Client: My target is the alpha subunit of the 6-hydroxypseudooxynicotine dehydrogenase complex from Pseudomonadota, and my binder is a nanobody, numbered sequentially along its chain.

Target: MKPAPFAYCRAGTLDEALDALRTHGADARVLAGGQSLVAMLNMRLARPQVLVDIMRIGALAEVRHAGGQLRIGAGVRQAALLARPGLAGEAPLLGLALPWVGHYQTRARGTVCGSVAHADPSAEIPLCLLALDGAVHLRSAAGARVIGAADFFLGTMQTARRDDELIEAVSLPDALSGRRCGFAEIGRRHGDFAIVAAAAVATADGVRLAIGGVADRPVLRLLPRIGGTALDDALNDIAWSLDARADFHADARYRRDLVRHLGRQVIGEALA

Starting design: EVQLVESGGGLVQAGGSLRLSCVASGITIDEVSMAWYRQPPGNERDWVATISHRVTVAADSVKGRFTVSRDNAKNTLYLQMNSLEPEDTATYYCWDMAHGIWGQGTLVTVSS

The predicted pose of the binder on its target:
Amino acid sequence: MKPAPFAYCRAGTLDEALDALRTHGADARVLAGGQSLVAMLNMRLARPQVLVDIMRIGALAEVRHAGGQLRIGAGVRQAALLARPGLAGEAPLLGLALPWVGHYQTRARGTVCGSVAHADPSAEIPLCLLALDGAVHLRSAAGARVIGAADFFLGTMQTARRDDELIEAVSLPDALSGRRCGFAEIGRRHGDFAIVAAAAVATADGVRLAIGGVADRPVLRLLPRIGGTALDDALNDIAWSLDARADFHADARYRRDLVRHLGRQVIGEALA
Amino acid sequence: EVQLVESGGGLVQAGGSLRLSCVASGITIDEVSMAWYRQPPGNERDWVATISHRVTVAADSVKGRFTVSRDNAKNTLYLQMNSLEPEDTATYYCWDMAHGIWGQGTLVTVSS
């Protein structure tokens, strides 16, 4: 089956990309990394008039520290971020999670912001952005805005991004830089989407626990520094809150068990 | 032609130990997630433990007593069961989570 026809725009500057999005609106798609494009063309699920390729925009390929934030530009590839020498001090959670993203070829081609834009409920990078209290920097021809990760993911592959916006960068606050963390996931095989993924980041007052793969979006829970039975009770409440529509169905019980066990494991790693 | 063959079940007194084995063919077990389930007499099949890459997890009912592991050179999954209780009496199955293939099961009976 032949792919649907589309125009391809290789933007050399941010302004060129934003003008293309303004001009074509819902008929344009940002291309960063390109992995999902092949699947969409093969299934004829998307019919954009224009693909706007941002990978030649040098200003977007930066990782820089500014204004109390680590800013990761839209052109930064997952493998490049993982290879960054300072990452373990800046955002150790990403160092733990990125190796789980697909296979090497996926990480070499896919961008950090591209994963955030796709917003798969089982994806590792959106989960980490939420756990690290990160933010999404949106840009259009009309202006810029910043949305916290907690407000950005709205549902399965649904985000707060408007049709004329691109994700210019994501950012991570210095307040959580260097905090101890934990990450674990269970999937059917290496490189597959997780059935359950868990991330934890220690804070002064407790721990940030994020769970993916169960709800239609990553979900954050803030916990005090607790252990033993109190932690078990909290994790049980969390597990039921994420999968409330399934009482004793076997698949739902398994997912709740994974939430409790992975949650306990990553909190233990974060508070160790 | 994935095949999983469990062994190591039997009769054991409460407080005893057993090690179950699951030999796999047609897959490479370190490329997939593997799990142990058990089915007590007259009951549903319950999850026991999972090993996925470097992560292991076990159900609350067996935590601290059972350990899942694997030997990639032998393509074999293990379940080490310690401090066995009569409630652990069940048929134990290994599962290839990627292909949805079950073994034929091995019976464990724990006498009081």

How does the design sit?

Consultant: Every structure and effect here is a computational prediction assessed at the interface, not a measurement. The binder's S33, in CDR1, hydrogen-bonds to the target's loop backbone at G187 and R188. CDR2 covers target W100 and I186, while framework W47 lies against helical target residues Y254, D257, L258 and H261. CDR3 reaches target Y254, R188 and R189, and framework D46 and D60 form salt bridges with target R253 and R264.

Client: What does S33T do?

Consultant: Computed binding goes down, so serine stays. The mutant cannot be placed reliably on the target, leaving no new contacts to compare. Threonine's extra methyl may be awkward so near the target backbone, but that is only an inference.

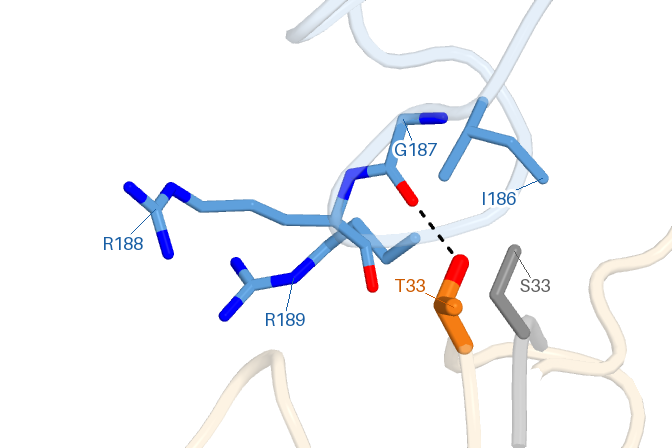
S33T is shown near target I186, G187, R188 and R189, with the old side chain gray, the new one orange and target residues blue. The close-ups each come from a single predicted structure, whose polar contacts are dashed; the text follows the consensus of the predictions, so the two can differ.

Client: And H53W, in CDR2?

Consultant: Predicted affinity rises, and this becomes the working design. Histidine touches only target W100, whereas tryptophan also reaches P99 and H190. Its broader ring probably buries more surface, outweighing a lost contact between binder A98 and target R188.

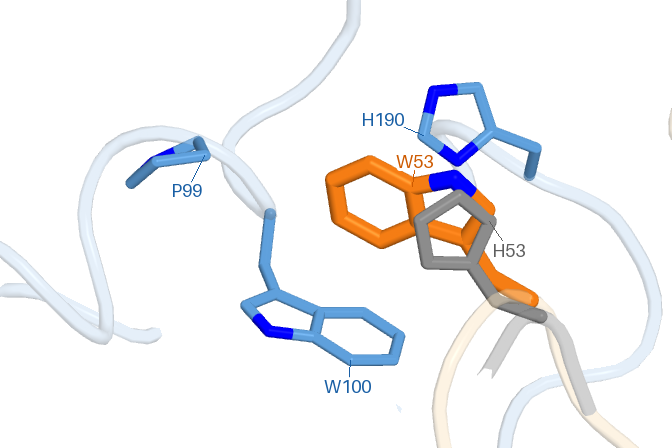
H53W is shown with target P99, W100 and H190.

Client: What about S33T together with V57L in CDR2?

Consultant: The pair is predicted to impair binding and is dropped. Binder T33 keeps serine's hydrogen bonds but no longer rests against target R188. Leucine adds target I186 to valine's contacts with H261 and L262. Other contacts come and go, including a lost one between binder W53 and target P99, so the cost cannot be assigned to either mutation.

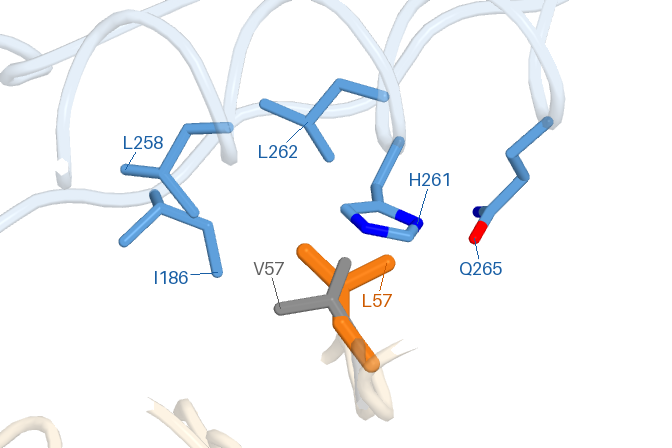
V57L is shown with target I186, L258, H261, L262 and Q265.

Client: Suppose S33T comes with W53Y?

Consultant: Computed binding goes down sharply, and neither is kept. No dependable placement emerges to explain why. Tyrosine may cover target P99, W100 and H190 less well than tryptophan, but S33T alone also leaves the placement uncertain.

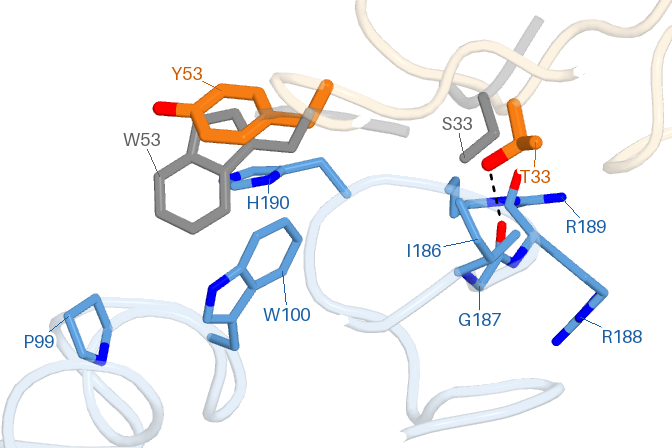
S33T and W53Y are shown with target P99, W100 and I186 through H190.

Client: And S33T with R54Y, in CDR2?

Consultant: That is computed to be strongly unfavorable, so the working design stands. Binder T33 retains serine's contacts, and tyrosine leans on target W100, which arginine only grazes. Despite some gains elsewhere, binder S52, W53 and V55 lose target I186, P99 and A184 respectively. CDR2 may be seated less well, though either mutation could be responsible.

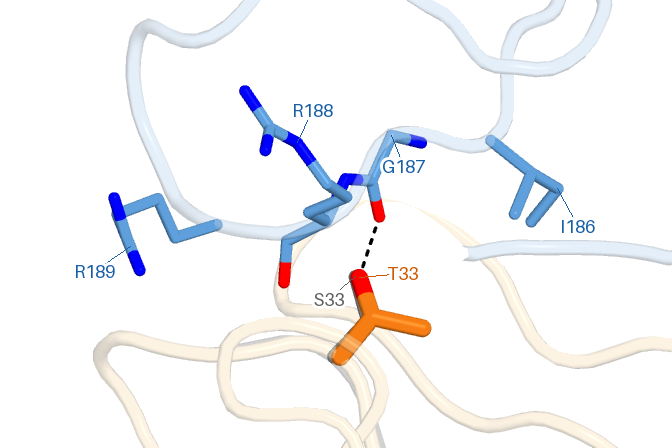
S33T is shown beside target I186, G187, R188 and R189.

Client: How does A98V, in CDR3, fare?

Consultant: Predicted affinity falls steeply, and alanine stays. Alanine touches target R189 and hydrogen-bonds to it through the binder backbone. Valine touches both R188 and R189, with that bond moving to R188. Although other contacts appear, binder E31 loses its backbone hydrogen bond with target H190. The branched side chain may disturb the fit along this loop.

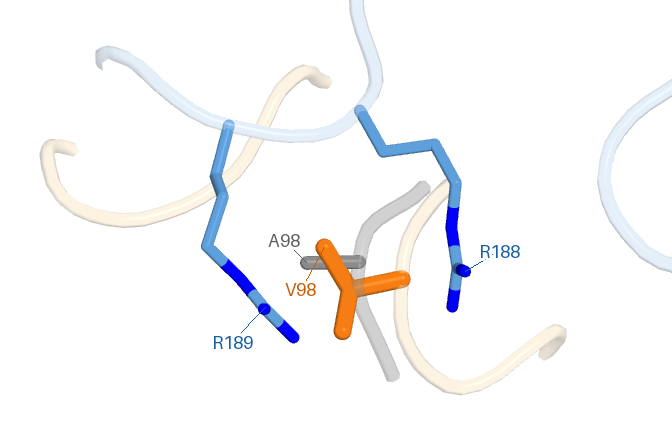
A98V is shown with target R188 and R189.

Client: What happens with A58Y, in CDR2?

Consultant: It is predicted to impair binding greatly and is not kept. Alanine only brushes target H261. Tyrosine hydrogen-bonds to it through the binder backbone, but its ring finds no partner. Binder S33, S52 and W53 lose close contact with target R188, I186 and P99 respectively, while new contacts form with target R189 and W100. The added bulk may shift the binder's seating.

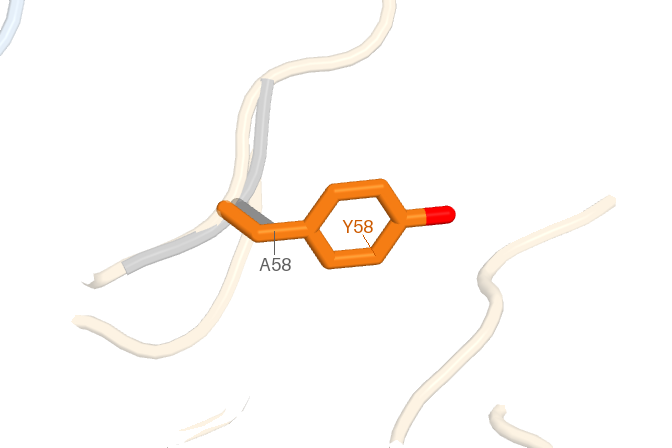
A58Y is shown with no target residue close enough to be drawn.

Client: How about A58S with M97Q, in CDR3?

Consultant: Computed binding goes up, and both join the working design. Binder S58 makes a backbone hydrogen bond to target H261. Where methionine simply rests against target Y254, glutamine keeps that contact, reaches I195, and hydrogen-bonds to Y254 and the G187 backbone. Binder W95 also meets target Y254, though binder A98 loses its hydrogen bond to target R189. An amide plausibly suits this partly polar site, but neither mutation is seen alone, so the credit belongs to the pair.

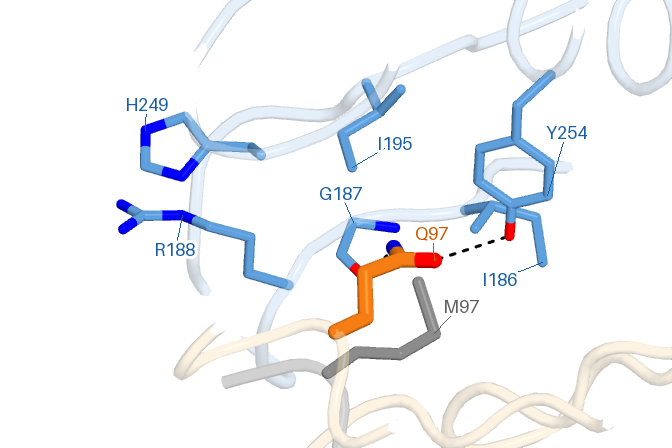
M97Q is shown with target I186, G187, R188, I195, H249 and Y254.

Client: What if W53H now restores the histidine?

Consultant: Predicted affinity falls, so tryptophan remains. Histidine keeps target H190 but gives up P99 and W100, and binder W47 loses target L258. The smaller ring seems unable to span the patch.

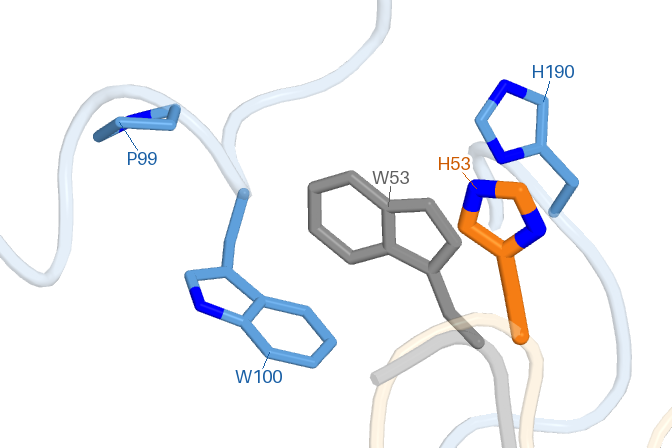
W53H is shown with target P99, W100 and H190.

Client: And the CDR2 neighbors S52R and W53L together?

Consultant: They are computed to be highly unfavorable, and both are dropped. This mutant's position is too uncertain for contacts to explain the result. Arginine might crowd the spot where serine meets target I186, or leucine might cover too little of tryptophan's patch.

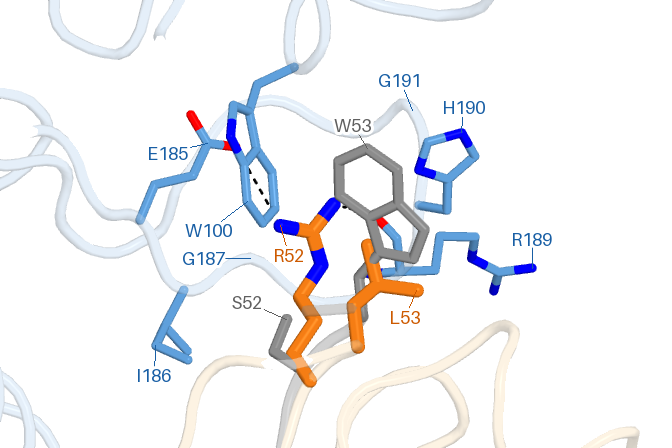
S52R and W53L are shown with target W100, E185, I186, G187, R189, H190 and G191.

Client: What does V57L do by itself?

Consultant: It is predicted to improve binding and is carried forward. Valine by now only skims target L258, H261, L262 and Q265, whereas leucine settles against I186, H261 and L262. Its extra reach probably fills this largely hydrophobic space. Binder E44 gains a salt bridge with target R253, while binder D60 loses one with target R260 and binder S52 eases away from target I186. The earlier pairing with S33T, in a different background, shows how a double mutant can hide a useful change.

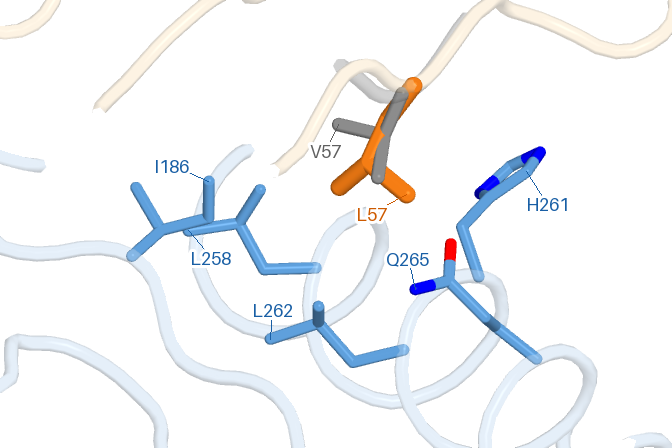
V57L is shown among target I186, L258, H261, L262 and Q265.

Client: What about W53T?

Consultant: Computed binding goes down, leaving the working design unchanged. Threonine loses target P99 and W100 and scarcely reaches H190. It is probably too short to stand in for the broad ring.

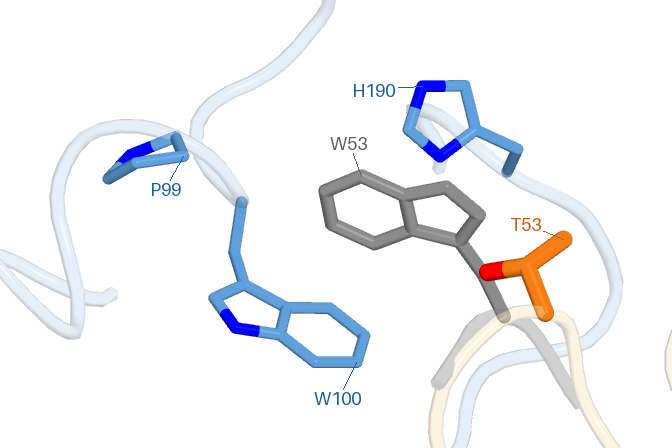
W53T is shown with target P99, W100 and H190.

Client: And S52G?

Consultant: This mutation is computed to be favorable and enters the working design. Serine makes only glancing contact with target E185 and I186, and glycine just grazes I186. Elsewhere, binder H99 gains a hydrogen bond to target R189. The local contacts do not explain the gain, though glycine may let CDR2 relax.

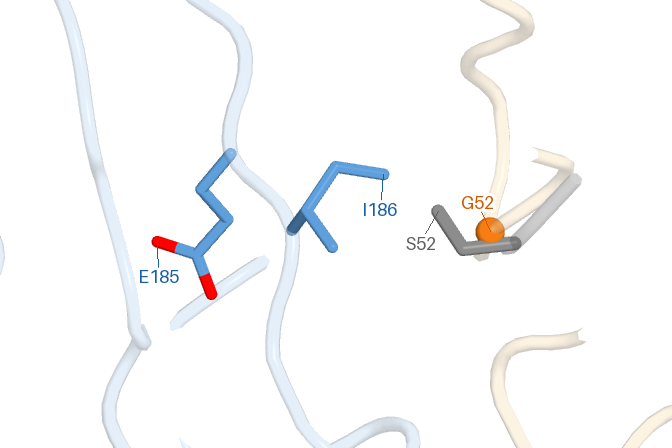
S52G is shown with target E185 and I186.

Client: How does W53N fare?

Consultant: Predicted affinity falls, and tryptophan stays. Asparagine touches and hydrogen-bonds to target H190 but loses P99 and W100. Even with a new contact between binder W95 and target H249, that bond apparently cannot repay the lost nonpolar surface.

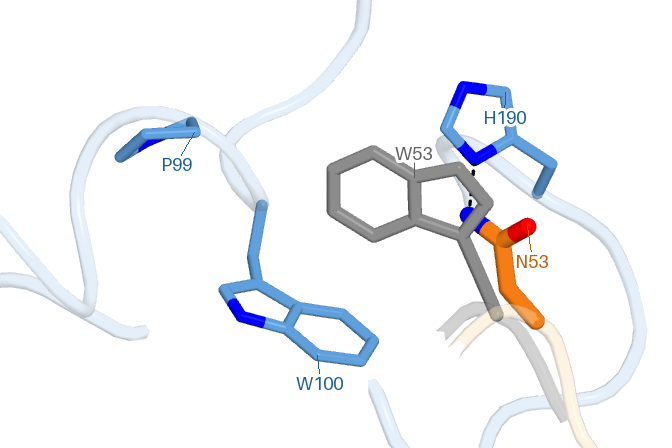
W53N is shown with target P99, W100 and H190.

Client: Which design comes out best overall?

Consultant: The one carrying S52G, H53W, V57L, A58S and M97Q. Its computed binding is far above the starting design's, and its interface is predicted with confidence.

Final design: EVQLVESGGGLVQAGGSLRLSCVASGITIDEVSMAWYRQPPGNERDWVATIGWRVTLSADSVKGRFTVSRDNAKNTLYLQMNSLEPEDTATYYCWDQAHGIWGQGTLVTVSS

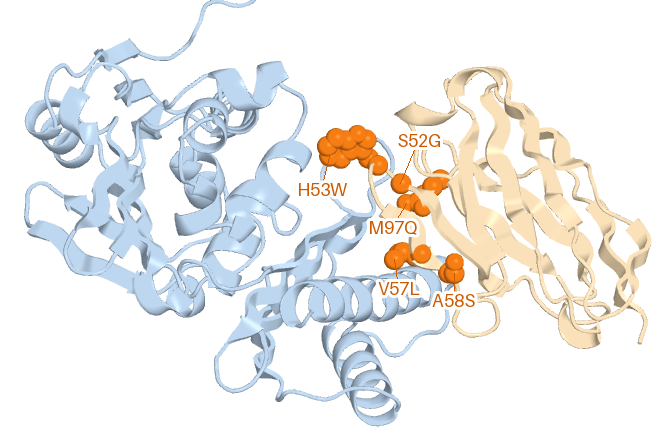
The whole final complex is shown with the target pale blue, the binder pale orange and the side chains that differ from the start as orange spheres.

Client: So what does this target want from a binder?

Consultant: The predictions favor tryptophan at binder position 53, spanning target P99, W100 and H190, and leucine at 57, against target H261 and L262. They favor glycine at binder position 52, and serine at 58 together with glutamine at 97, whose amide can bond to target G187 and Y254.

Several contacts persist from the start. Binder S33 bonds to the target's loop backbone, binder W47 and T50 meet target Y254, and the binder's acidic D46 and D60 pair with target arginines. Of these, only position 33 is varied, so the others' importance is inferred from the structures.

On the binder, the predictions argue against smaller residues at 53, valine at 98, tyrosine at 58, and threonine at 33, which is unfavorable alone and in every pairing tried. Added bulk appears to help where it reaches nonpolar target surface without unsettling the contacts around it.